Biochemist: The target is the large ribosomal subunit protein eL19 domain-containing protein from the unclassified Closterium peracerosum-strigosum-littorale complex, possibly just one domain of it.

Target sequence: MRVLRRMLKRYREAKKIDKHLYHELYMKVKGGVYKNKRVLMESIHKLKAEKVREKTLTDQFEARRAKSKASRERKIARREERLAQGVQEPAATEAAPAAKK

Starting minibinder: SEYDRELREPFIEIRAGVREMIREDRDMIRLIRAEGDSRDAREDIRELREELREDRDMYRVFSRAIRSL

Co-folded model of the target and the binder:
């Protein structure tokens, strides 16, 4: 138990695990879940990989949602312009956001 | 395990959001088709069908991720 807690502290100081993962692992070490250092190391690698996967998938969803929202707004604006016919107001000045970088 | 549950809940919430995006895509296609058949309408529908396909694929990705937990 003392060896395992020292390993976790070293990993946290080296920034190999973040604060939230450190807390979860510390509670499991305290509860006797990990038999030895090898088992704990394997668990750390697994948990880090799952956190990266979670972040990657979440980022992909947010990017797609933002793209879909922008596309939908553009289509709605074009539809409203067609329905208005004759441009009763400066709908022609509604360009997409000019954020090109 | 507790860690698996911690991952599953965010994925379930995201999948629900993707389902809503799918519904919105289909509603937009229906709306544009009801206005008539124009070149612009056909192009918009083609884009929306591609977005719908991508959203459905993302739904499957999250469903698979949830089942693996």
């Amino acid at each position: 138990m003392r060896v395992l807690r020292r390993m976790l502290k070293r990993y946290r100081e080296a920034k190999k695990i973040d604060k939230h993962l450190y807390h979860e692992l510390y509670m499991k070490v305290k509860g006797g879940v990990y038999k030895n250092k090898r088992v704990l190391m394997e668990s750390i690698h697994k948990l880090k990989a799952e956190k990266v996967r979670e972040k990657t998938l979440t980022d992909q969803f947010e990017a797609r949602r933002a793209k879909s929202k922008a596309s939908r707004e553009r289509k709605i604006a074009r539809r409203e312009e067609r329905l208005a016919q004759g441009v009763q107001e400066p709908a022609a000045t509604e360009a997409a956001p000019a954020a090109k970088k | 395990s507790e860690y698996d549950r911690e991952l599953r809940e965010p994925f379930i919430e995201i999948r629900a959001g993707v389902r809503e995006m799918i519904r919105e895509d289909r509603d937009m296609i229906r709306l544009i088709r009801a206005e008539g058949d124009s070149r612009d309408a056909r192009e918009d529908i083609r884009e929306l069908r591609e977005e719908l396909r991508e959203d459905r694929d993302m739904y499957r990705v999250f469903s698979r991720a949830i089942r693996s937990l």

Structural biologist: All structures and binding effects here are computed rather than measured, so they may be mistaken.

Biochemist: What comes of changing D to E at position 4 and P to N at position 10, in the binder's first helix?

Structural biologist: The modelled interface improves greatly, and this variant becomes the baseline. The starting design has no reliable placement on the target. Now E4 forms a salt bridge with target K46 and rests against L47 and the like-charged E50, while N10 hydrogen-bonds to target E54. Removing proline may also steady the helix, but neither mutation can be credited alone.

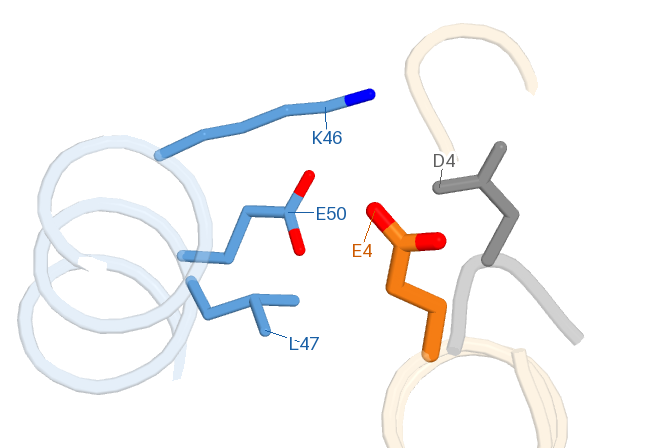
D to E at position 4 beside target K46, L47 and E50, with the old side chain gray, the new one orange and target residues blue. Here and below, any dashes link polar atoms that lie close in one sampled model; only those that persist from model to model count as bonds in the text.

Biochemist: What about F to H at position 11?

Structural biologist: This variant is less likely to bind, by the model, so F11 stays. Phenylalanine lies against target E54 and L57, whereas histidine keeps only E54. The smaller, more polar ring probably covers the leucine poorly, and a new backbone hydrogen bond from binder E2 to target E24 doesn't compensate.

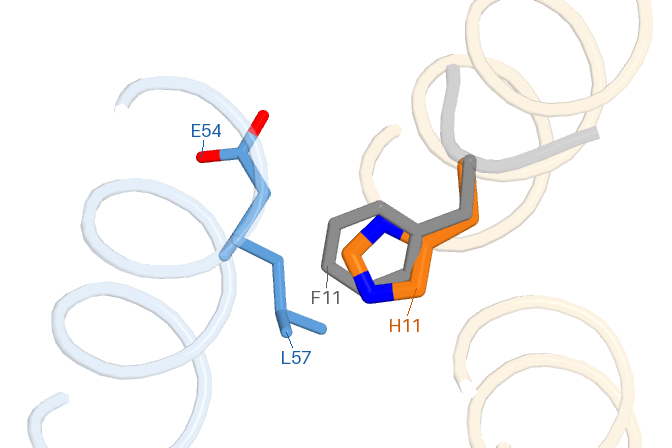
F to H at position 11, with target E54 and L57.

Biochemist: And E to A at position 2, with E to Q at position 51 in the second helix?

Structural biologist: The prediction is essentially unchanged, and neither is kept. Either residue at position 2 only grazes target E24. Glutamine at 51 retains the hydrogen bond to target S71 but loses a backbone-mediated one with R64, while binder E47 gains one to S71.

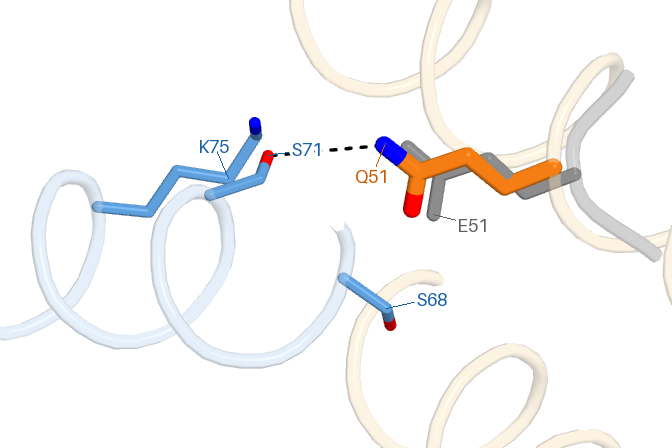
E to Q at position 51, with target S68, S71 and K75.

Biochemist: How does F to K at position 11 fare?

Structural biologist: The modelled interface deteriorates, and the baseline stands. Lysine could in principle pair with target E54, but it hardly reaches it and gives up phenylalanine's contact with L57. Although binder N10 now leans on E54, nonpolar coverage seems more useful here than opposite charge.

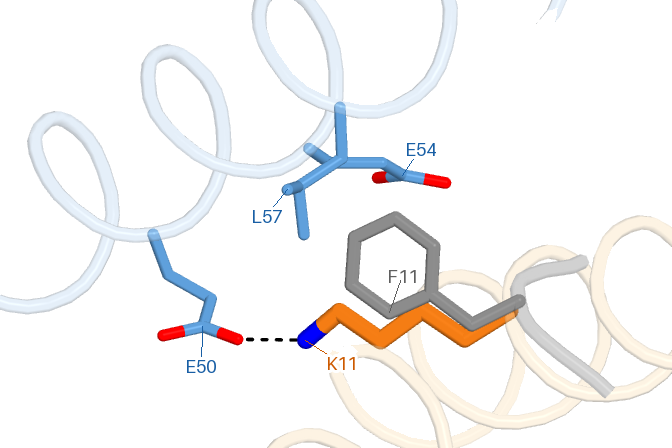
F to K at position 11, with target E50, E54 and L57.

Biochemist: What does E to I at position 24, in the first helix, do?

Structural biologist: By the model, binding becomes more likely, and I24 joins the baseline. The glutamate both touches target R72 and forms a salt bridge with it; isoleucine keeps just the packing, perhaps suiting the nonpolar stretch of the arginine. Binder D44 also gains a salt bridge to target R79, while binder M28 and L31 lose touch with target I76 and R79, respectively.

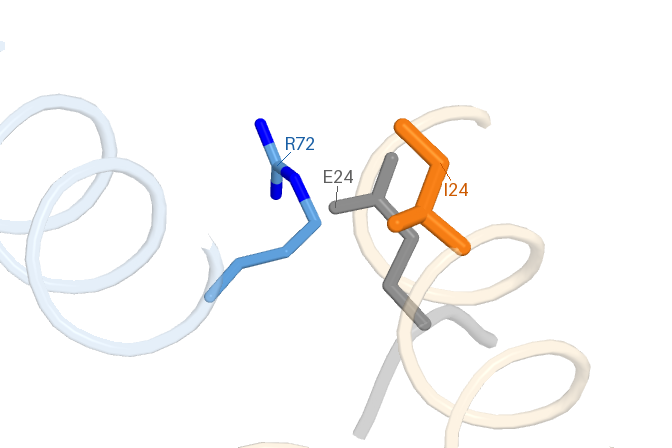
E to I at position 24, with target R72.

Biochemist: Suppose we change L to N at position 7.

Structural biologist: That makes the modelled interface worse, so leucine remains. It spans target E50 and E54, probably along their carbon stems, while the polar asparagine meets only E54. Nearby, binder Y3 loses target L21, and binder E4 loses K46 and L47, suggesting that leucine helps seat this end of the helix.

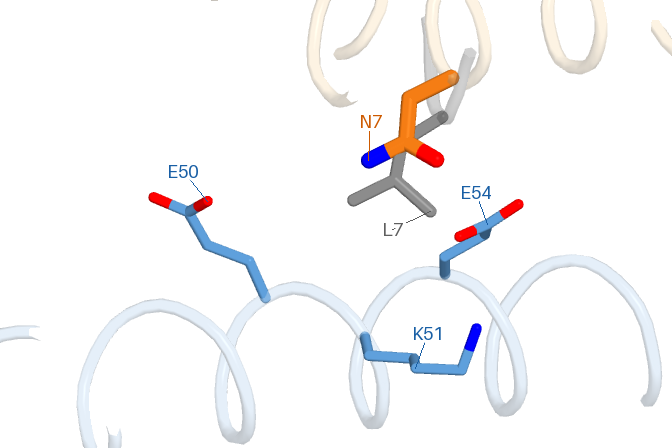
L to N at position 7, with target E50, K51 and E54.

Biochemist: What about I to P at position 32 plus D to E at position 40?

Structural biologist: The model sees little difference, and the baseline is retained. Proline gives up isoleucine's contact with target R79, while E40 preserves the salt bridge to target R82 and adds packing there. Binder D44 loses its bridge to R79, but binder M28 and E47 settle against target I76 and K75. These shifts may offset each other.

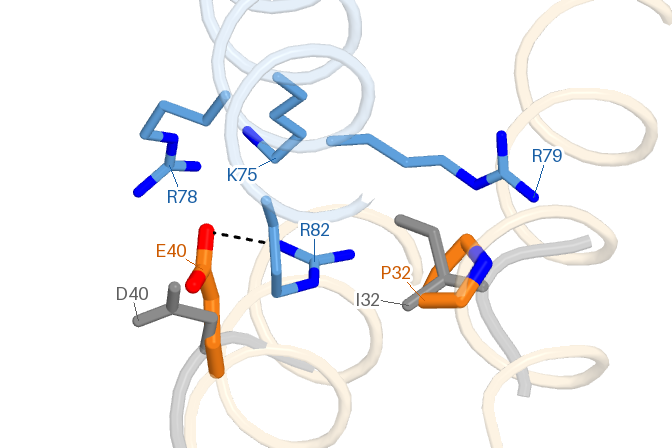
D to E at position 40 and I to P at position 32, with target K75, R78, R79 and R82.

Biochemist: And Y to K at position 3, with D to E at position 44?

Structural biologist: The variant is far less likely to bind, by the model, and is dropped. In the baseline, Y3 nestles among target H20, L21, E24, L47 and K51, with a backbone hydrogen bond to E24. Binder D44 touches target K75 and pairs with R78 and R79. The variant cannot be placed reliably, so there are no new contacts to read, and either mutation could be responsible.

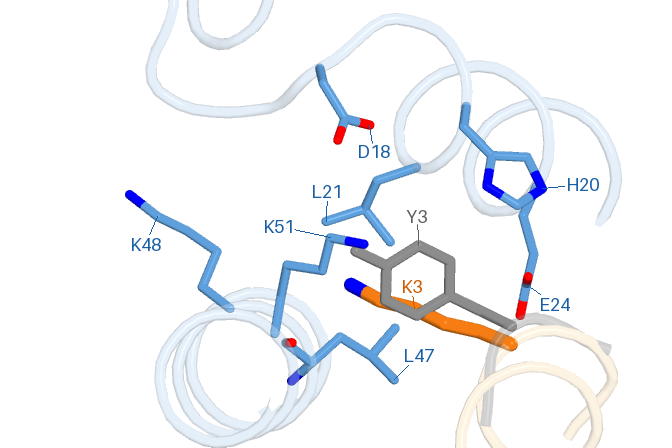
Y to K at position 3, laid onto the earlier design's pose, with target H20, L21, E24, L47 and K51.

Biochemist: What happens with Y to V at position 3 and E to Y at position 47?

Structural biologist: The modelled interface deteriorates sharply, with no trustworthy docking, and both are discarded. Valine is probably too small for the tyrosine's niche, and replacing binder E47 removes the charge that pairs with target K75. Both variants lacking Y3 fare badly, which points to that ring, though each carries another mutation.

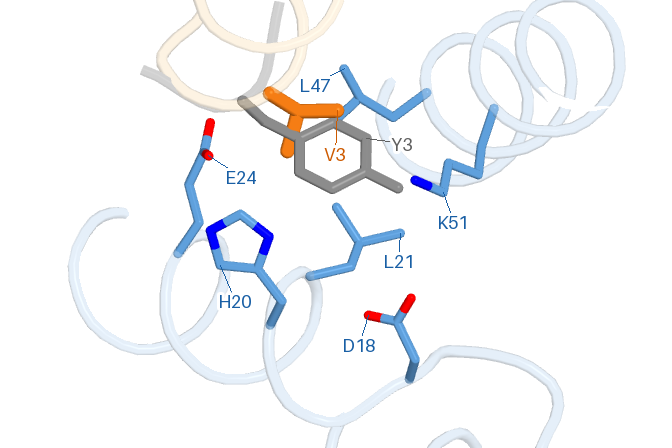
Y to V at position 3, laid onto the earlier design's pose, with target H20, L21, E24, L47 and K51.

Biochemist: How about E to H at position 6?

Structural biologist: Binding is less likely in the model, so E6 stays. Its hydrogen bond to target H20 disappears, and histidine merely brushes target E54. Binder E4 also slips from target L47 and E50, and binder L7 from E50, so the effect seems to spread along the helix.

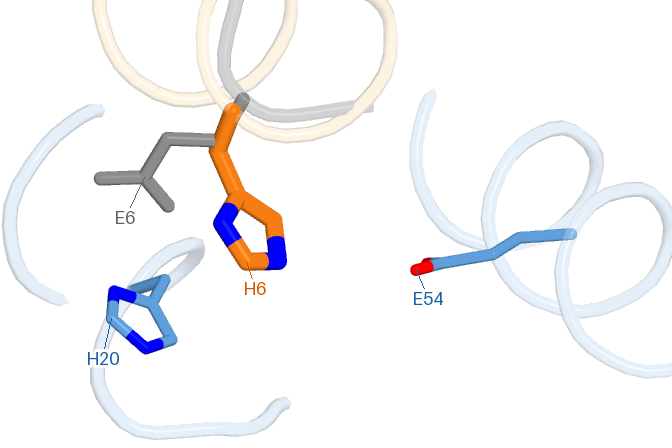
E to H at position 6, with target H20 and E54.

Biochemist: At the binder's C-terminus, what about S to N at position 68 and L to Y at position 69?

Structural biologist: The modelled interface suffers, and the pair is set aside. Serine hydrogen-bonds to target R53, but asparagine finds no lasting partner. Tyrosine touches target E50 as leucine does, yet binder E4 loses K46, L47 and E50. The bulkier residues may disturb that shared patch.

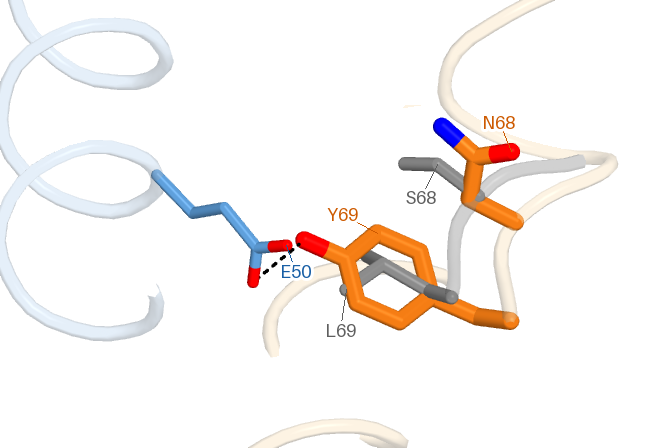
L to Y at position 69 and S to N at position 68, with the old binder laid onto the new pose and target E50 drawn.

Biochemist: And G to Q at position 17, with E to I at position 51?

Structural biologist: The model rates this less likely to bind, and the baseline holds. Where glycine scarcely meets target F61, glutamine lies against it and hydrogen-bonds to R65. Isoleucine at 51, however, only skims target S68 and S71, and the hydrogen bonds with R64 and S71 vanish. Binder Y3, I14 and M21 also shed contacts. Losing polarity at 51 is a plausible but unisolated cause.

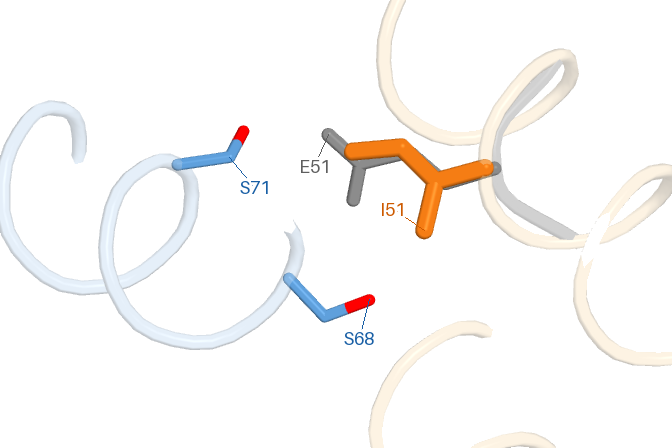
E to I at position 51, with the old binder laid onto the new pose and target S68 and S71 drawn.

Biochemist: What does E to Q at position 4 give?

Structural biologist: The modelled interface is about as good as before, and E4 is retained. Glutamine still rests against target L47 and E50. It forfeits the salt bridge with K46, but replaces the like-charge encounter with E50 by a hydrogen bond, apparently an even trade.

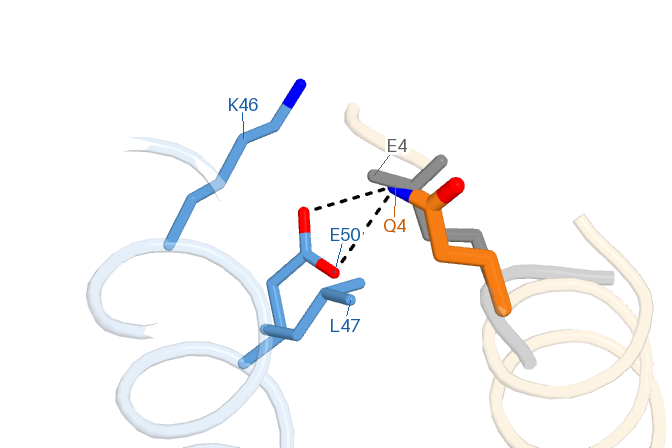
E to Q at position 4, with target K46, L47 and E50.

Biochemist: What about M to S at position 21?

Structural biologist: Binding becomes much less likely, by the model, so methionine stays. It stretches across target F61, R64 and R65 from the middle of the first helix. With serine, the binder has no dependable position at all, presumably because a short polar side chain cannot fill that space.

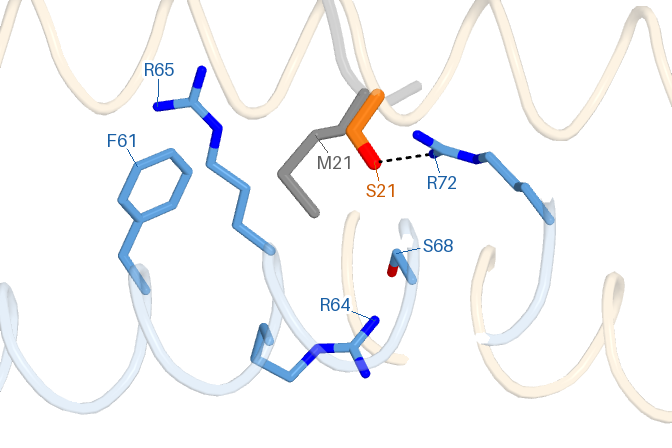
M to S at position 21, with target F61, R64, R65, S68 and R72.

Biochemist: And G to K at position 17, together with D to G at position 40?

Structural biologist: The modelled interface improves, and both enter the baseline. Lysine lies against target F61, which glycine hardly reaches, despite the nearby positive R65. Glycine at 40 surrenders the salt bridge to target R82, but binder D44 switches from R79 to R82. Binder L31 and E47 gain packing with target R79 and K75, while binder M21 loses F61 and I32 loses R79. Lysine may also favor the helix, though the mutations' contributions can't be separated.

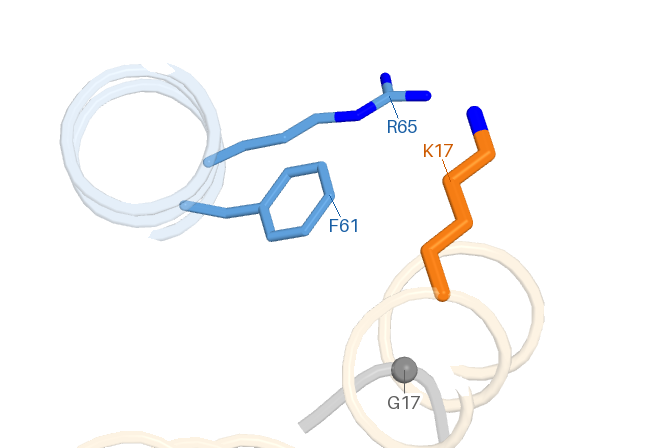
G to K at position 17, with target F61 and R65.

Biochemist: How does F to Y at position 11 compare?

Structural biologist: It is about equally likely to bind, by the model, and F11 remains. Tyrosine preserves the contacts with target E54 and L57, consistent with a large ring suiting this spot. It adds a hydrogen bond to the E54 backbone, while binder E4 loses packing with target E50 and binder E6 its bond to H20.

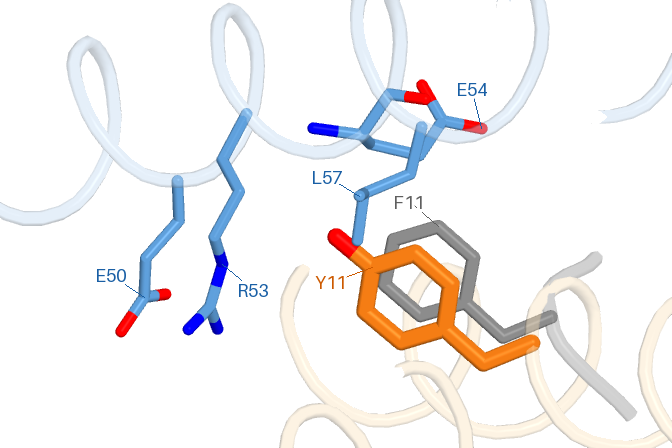
F to Y at position 11, with target E50, R53, E54 and L57.

Biochemist: Which design is best overall?

Structural biologist: The one carrying E4, N10, K17, I24 and G40. It is far more likely to bind than the start, by the model, and its predicted interface is confident.

Final sequence: SEYERELRENFIEIRAKVREMIRIDRDMIRLIRAEGDSRGAREDIRELREELREDRDMYRVFSRAIRSL

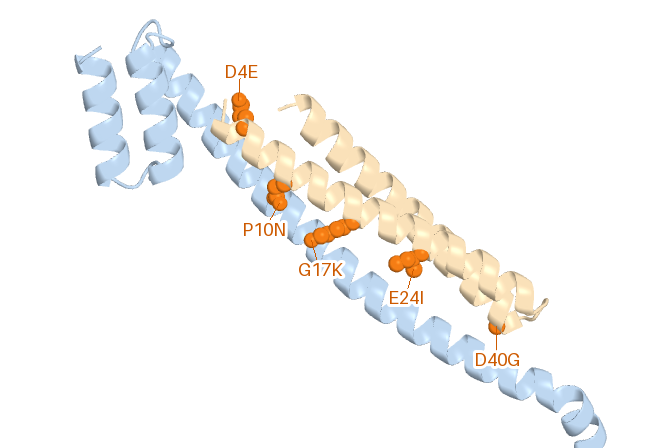
The whole final complex, with the target pale blue, the binder pale orange and side chains that differ from the start as orange spheres.

Biochemist: So what does this target want from a binder?

Structural biologist: The predictions favor a nonpolar stripe along the binder's first helix: leucine at 7 against target E50 and E54, phenylalanine or tyrosine at 11 against L57, methionine at 21 against R64 and R65, and isoleucine at 24 against R72. Tyrosine at 3 probably anchors one end. Binder I14, K17, V18, M58 and F62 surround target F61, though none is varied alone.

Around that stripe, they favor polar partners: glutamate or glutamine at 4, glutamate at 6 for target H20, and probably N10 for target E54 and S68 for target R53. Binder E35, D44, E47, E51, E54 and D55 meet the target's positive R64, K75, R78, R79 and R82, with position 51 apparently needing a hydrogen-bonding side chain.

The predictions argue against smaller polar or charged replacements at 7, 11 and 21 and, less certainly, against losing Y3 or enlarging the C-terminal residues. They also caution against keeping every salt bridge at any price, since the modelled interface improves when position 24 gives one up.